# Fitting a minibinder to a universal stress protein

How does a small protein grip a surface that is part backbone and part side chain? The site on this universal stress protein from Comamonadaceae includes a strand and neighboring helices, with nonpolar and charged groups close together. Whatever a binder covers must give up water and needs a suitable partner in return.

Target: MYKKILVAVDGSDVSNAALDYAIKLASTVYATLRLVHVLEGPSHLPGDDRRRSLAQTYVDALRQESDRVLFEASVRARRAGVEVECMLAESDTERAGHAIVTQAKLCNADLIVVGTHGRRGLHRVLMGSDAEYVVRHAKPHVMVIRNGALTPSA

Starting binder, 63 residues: MSGWVLSAEPADEPIDGIPYLRVYATRKDGDEPDVMLQPNTPYDEYTEEEVEAYFETLRAVLQ

Every structure and outcome here reflects a prediction model's view of the interface, and none comes from the lab. Each mutant is compared with the parent, the best design so far, and its substitutions carry forward only if it becomes the new parent.

## V35F

Binder V35, on the third strand, rests against target Y21, M143 and I145. Could V35F boost predicted binding?

Result: No, predicted binding stays about level. Phenylalanine keeps target Y21 and I145 but gives up M143, so the extra bulk seems tolerated without improving the fit.

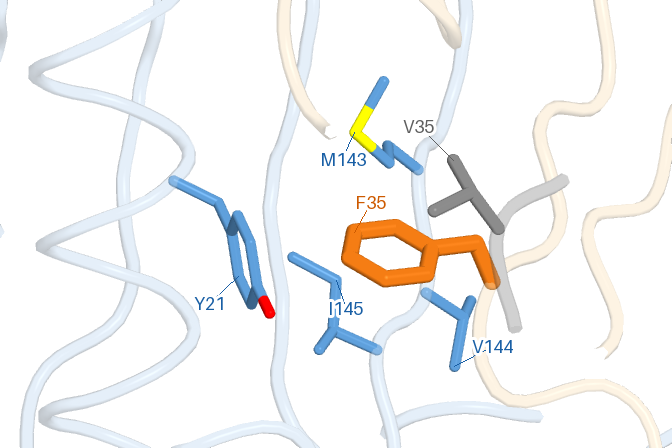
V35F, with the old side chain gray, the new one orange, and target Y21, M143, V144 and I145 blue. Only one of the repeated predictions is pictured each time, with dashes for its possible hydrogen bonds; some don't hold up in repeat predictions, and the text doesn't count them.

## V35P

The same valine, touching target Y21, M143 and I145, lies between binder residues that hydrogen-bond to the target's backbone. What would you expect from V35P?

Result: Expect far weaker binding. The model finds no convincing placement for the binder. Proline restricts the backbone and lacks an amide hydrogen, so it probably distorts the pairing strand.

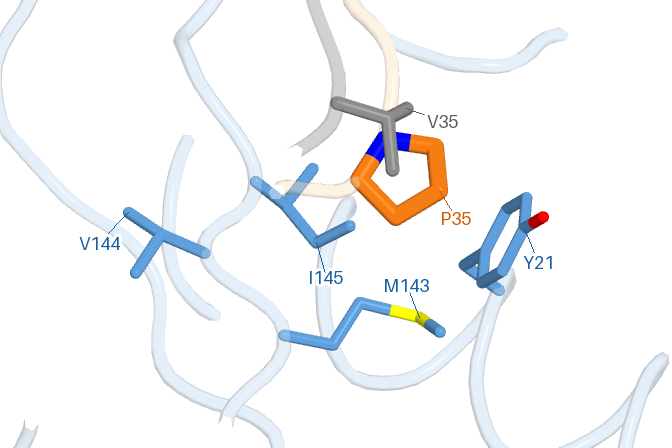
V35P beside target Y21, M143, V144 and I145.

## L37S

Further along that strand, binder L37 leans on target M143. In your opinion, does L37S push predicted affinity up or down?

Result: Down, and steeply, in the prediction. Serine only grazes target V142 and M143, and the binder shifts position. A small polar group probably leaves this nonpolar patch poorly covered.

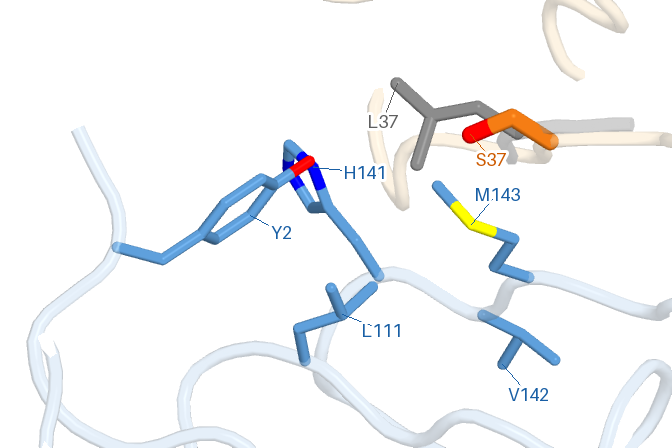
L37S with target Y2, L111, H141, V142 and M143.

## A60V

On the binder's helix, A60 just reaches target K24 and T28. Could A60V strengthen the modelled interaction?

Result: Yes, predicted binding improves, and this mutant becomes the parent. Valine settles against target L25 and T28, its added methyl groups plausibly filling a gap between the helices.

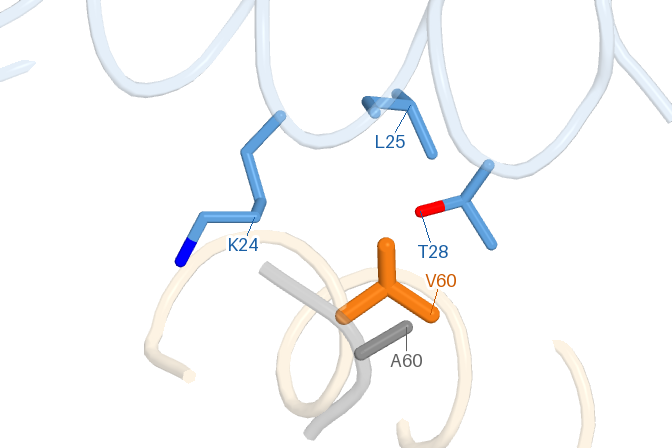
A60V facing target K24, L25 and T28.

## L58E+V60I

Binder L58 brushes target M143, while binder V60 sits against target L25 and T28. What would you expect if L58E+V60I were applied?

Result: Expect much weaker binding, with no reliable docking. A charge at position 58 may disrupt nonpolar packing, or isoleucine may crowd the target helix; this mutant cannot separate the two.

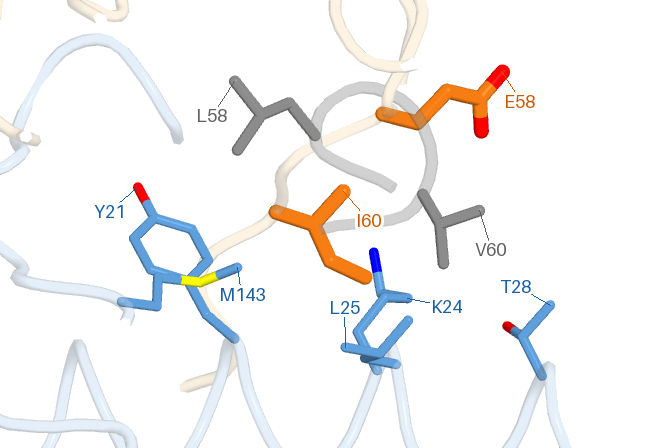
L58E+V60I laid onto the parent's pose, with target Y21, K24, L25, T28 and M143.

## M36I

Binder M36 meets target V144 through both packing and a backbone hydrogen bond. Which way would you say M36I moves predicted affinity?

Result: Neither way, the model suggests. The backbone bond survives, but the packing goes. Binder D34 loses a salt bridge to target R146, and binder Q38 and N40 lose hydrogen bonds to target V135 and H141. A new hydrogen bond from binder P14 to target R136 may partly compensate.

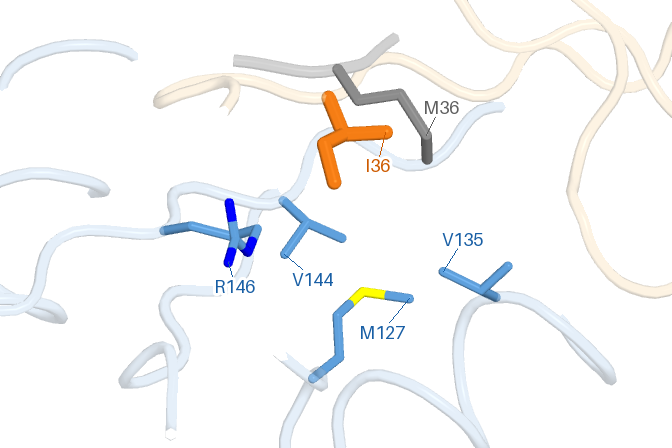
M36I among target M127, V135, V144 and R146.

## V61D+L62F

Near the end of the binder's helix, V61 contacts target Y21, L25 and M143, and L62 also meets target Y21. Could V61D+L62F raise predicted affinity?

Result: No, predicted binding falls sharply, and no trustworthy complex emerges. Burying aspartate's charge among nonpolar groups is a likely cause, though the bulkier phenylalanine may contribute.

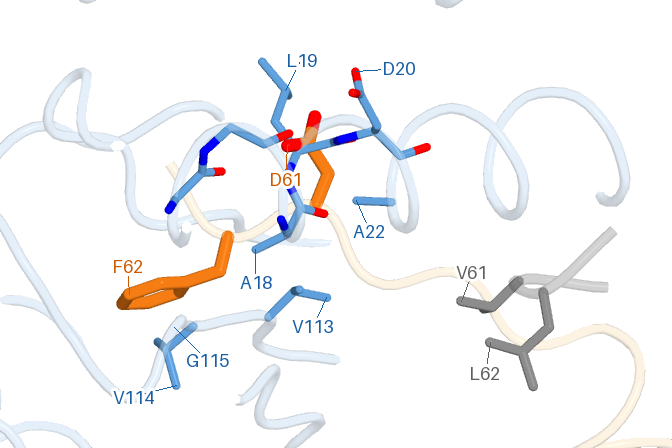
V61D+L62F superimposed on the parent's pose, with target residues including A18, L19, D20 and A22.

## L37A

Return to binder L37, which lies against target M143. What should we expect from L37A?

Result: Expect far weaker binding. Alanine scarcely reaches target V142 and M143, binder T57 loses target L25, and binder E13 ends up near the like-charged target E132. Since alanine and serine both fare badly, the shared problem is probably lost nonpolar volume.

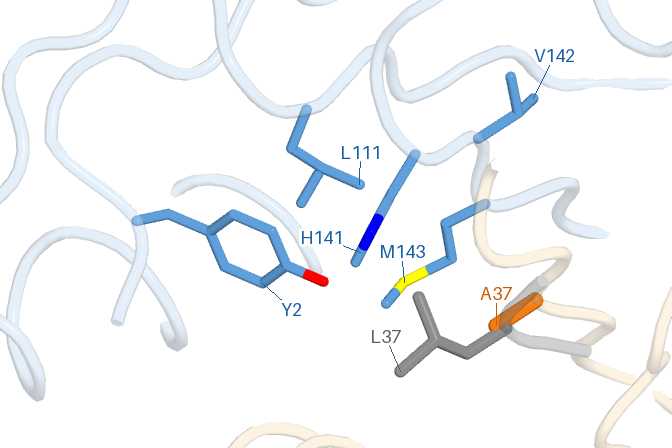
L37A with target Y2, L111, H141, V142 and M143.

## Y54W+L62I

On the binder's helix, Y54 rests on target H141 and L62 on target Y21. Do you think Y54W+L62I sends predicted affinity up or down?

Result: Neither, by this prediction. W54 only skims target H141, and I62 lightly touches target Y21 and K24. Both contacts loosen at little cost, suggesting that they are secondary.

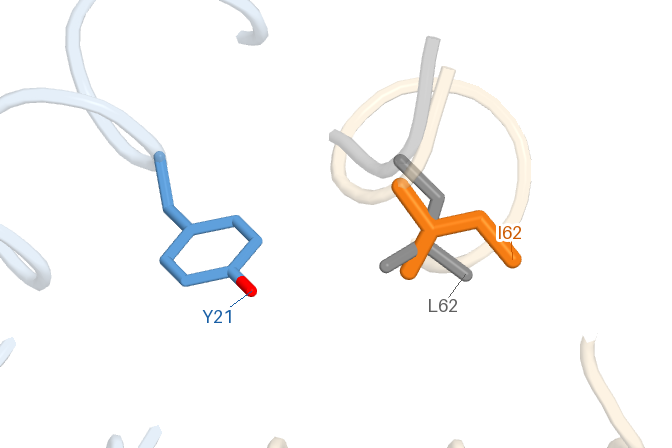
L62I next to target Y21.

## V61I

Binder V61 nestles among target Y21, L25 and M143. Could V61I tighten predicted binding?

Result: No, computed binding stays roughly level. Isoleucine keeps the same partners, while binder P39 loses its packing with target H141. The patch appears to accept either branched nonpolar side chain.

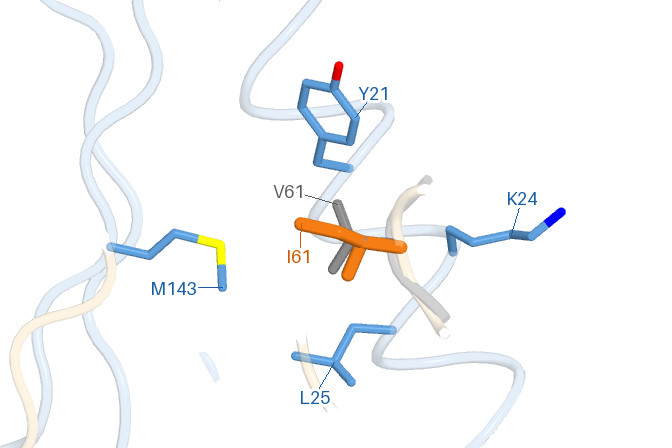
V61I against target Y21, K24, L25 and M143.

## L58T

Binder L58 makes only glancing contact with target M143. What would you expect from L58T?

Result: Expect much weaker binding; the model cannot place the binder with confidence. So faint a contact does not explain the loss. Leucine may support the binder's own fold, a job that the smaller, more polar threonine would do poorly in a helix.

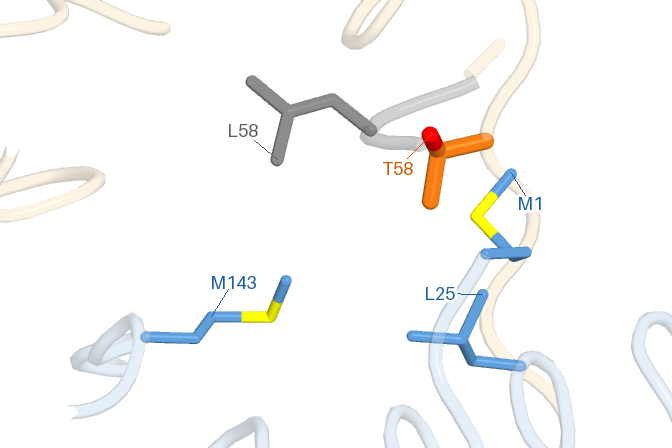
L58T laid onto the parent's pose, near target M1, L25 and M143.

## P33D+P39L

In the loops flanking the binder's third strand, P33 hydrogen-bonds through its backbone to target R146, and P39 touches target H141. What is your view: does P33D+P39L raise or lower predicted affinity?

Result: Predicted affinity hardly moves. D33 makes only slight contact with target R146, L39 retains target H141, and binder V60 and V61 lose target L25 and M143, respectively. Neither proline seems essential.

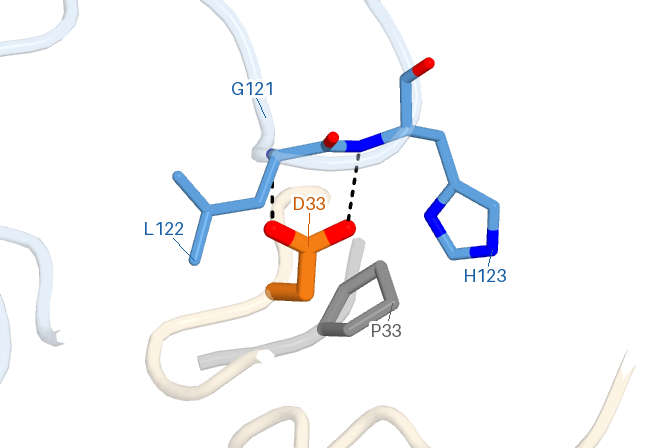
P33D near target G121, L122 and H123.

## D34E

Binder D34 holds target R146 through a backbone hydrogen bond and a salt bridge. Could D34E boost predicted binding?

Result: Yes, modelled binding strengthens, and this mutant becomes the parent. Glutamate keeps the backbone bond and adds a hydrogen bond to target T151, although the salt bridge disappears and binder V35 loses target I145. Longer reach may help, but these contacts do not clearly explain the gain.

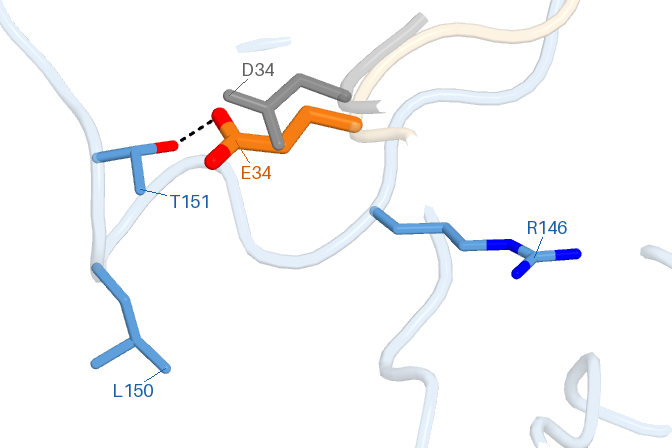
D34E with target R146, L150 and T151.

## R22Q+L37F

Binder R22, on the second strand, grazes target V135, while binder L37 covers target M143. What would you expect of R22Q+L37F?

Result: Expect weaker binding. Q22 has no lasting target contact, while F37 spreads across target Y2, L111, H141 and M143, and binder Y54 loses H141. The ring may crowd its neighbors despite its wider contact, though removing the arginine could also matter.

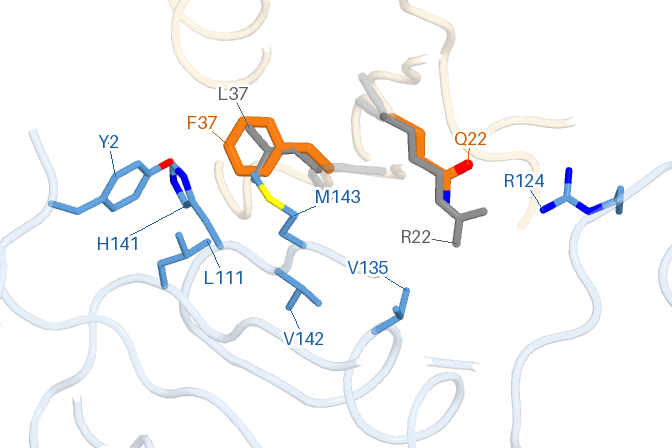
R22Q+L37F with target residues including Y2, L111, V135, H141 and M143.

## V60K

Binder V60 fits against target L25 and T28. Would you say V60K pushes predicted affinity up or down?

Result: Down, according to the model. Lysine keeps target T28 but loses L25. Binder V61 also loses target M143, while binder V35 regains target I145. A flexible, charged side chain probably suits the target's leucine less well than compact valine does.

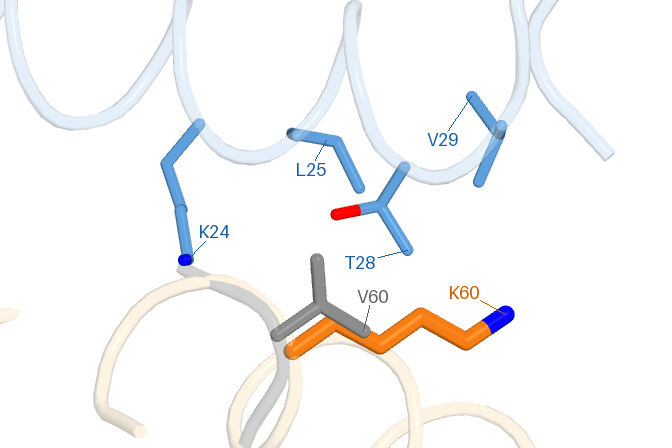
V60K facing target K24, L25, T28 and V29.

## P33Y+Q63E

In this parent, binder P33 lightly touches target R146, and the terminal binder Q63 lies against target K24 with a backbone hydrogen bond. What do you expect from P33Y+Q63E?

Result: Expect far weaker binding. No dependable arrangement is found, so contacts offer no explanation. Tyrosine might disturb the entry to the strand, or the added charge might unsettle the helix end.

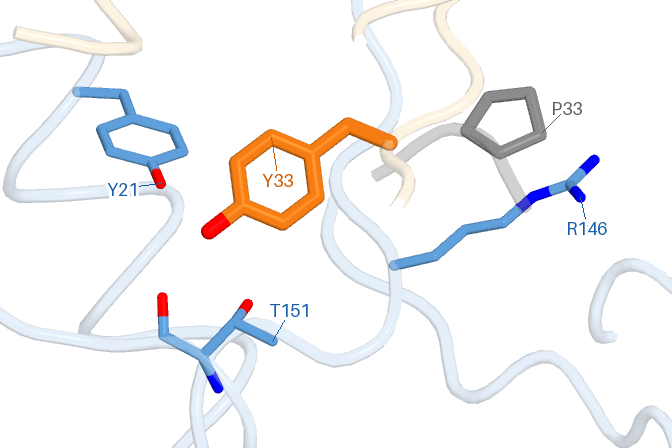
P33Y superimposed on the parent's pose, with target Y21, R146 and T151.

## V35I+Y46S

Binder V35 now touches target Y21 and M143, while binder Y46, in a loop, has no consistent target partner. Could V35I+Y46S increase predicted affinity?

Result: Yes, predicted binding improves, and both substitutions enter the parent. I35 reaches target I145 as well as Y21 and M143, while S46 stays off the interface. Binder M36 gains target M127, and binder E32 loses target R120. Fuller packing by isoleucine is a plausible reason, but the serine's share is unknown.

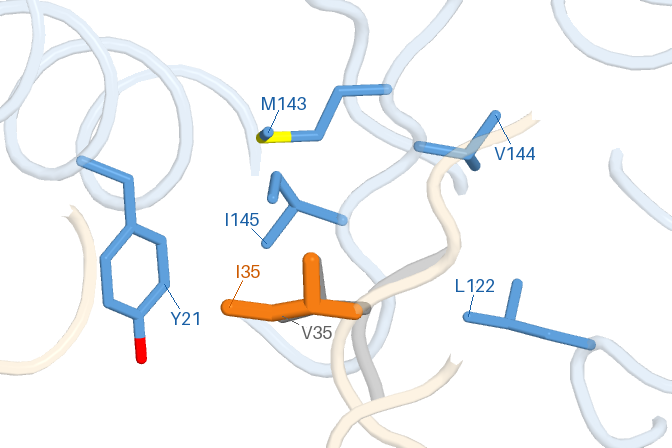
V35I among target Y21, L122, M143, V144 and I145.

## E9R

Binder E9, on the first strand, makes no sustained contact with the target. In your opinion, does E9R move predicted affinity up or down?

Result: Neither direction, the prediction suggests. Arginine also finds no steady partner, and binder M36 loses target M127. The charge reversal probably matters little because it lies outside the interface.

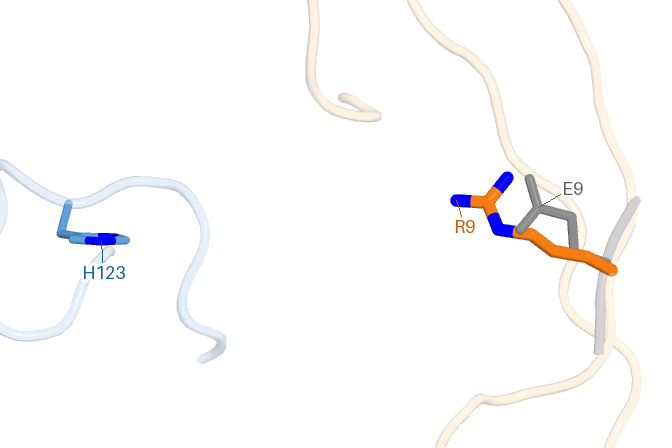
E9R with target H123.

## What this target wants

The best design overall carries D34E+V35I+Y46S+A60V. It is predicted to bind far better than the starting binder, with a confidently modelled interface.

Final binder: MSGWVLSAEPADEPIDGIPYLRVYATRKDGDEPEIMLQPNTPYDESTEEEVEAYFETLRVVLQ

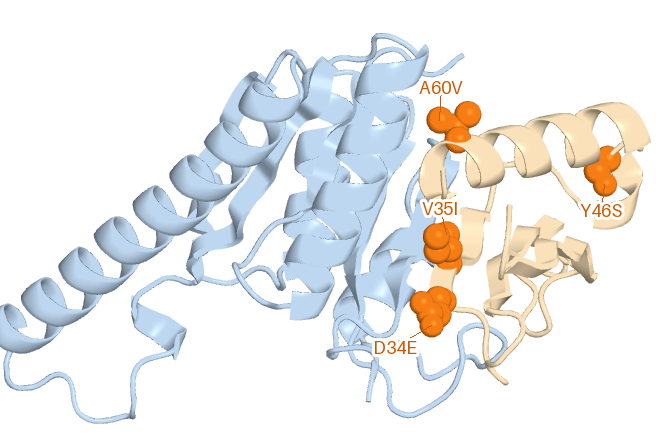
The whole final complex, with the target pale blue, the binder pale orange, and side chains that differ from the start as orange spheres.

The predictions favor a binder strand that pairs with the target's: binder positions 34, 36 and 38 make backbone hydrogen bonds with target R146, V144 and V142. Glutamate is preferred to aspartate at 34. The intervening side chains should be nonpolar, with leucine at 37 against target M143 and, at 35, valine, phenylalanine or the best design's isoleucine near target Y21 and I145.

On the binder's helix, they favor valine at 60 against target L25 and T28, valine or isoleucine at 61 against target Y21, L25 and M143, and leucine at 58 despite its slight contact. Binder positions 9, 39, 54 and 62 appear to allow some variation.

The predictions argue against proline at 35, small residues at 37, threonine at 58 and lysine at 60. Acidic residues at 58 or 61, phenylalanine at 37, and P33Y or Q63E also warrant caution, though each is seen only alongside another substitution. Overall, the model prefers an undistorted strand pairing with well-sized nonpolar side chains beside it.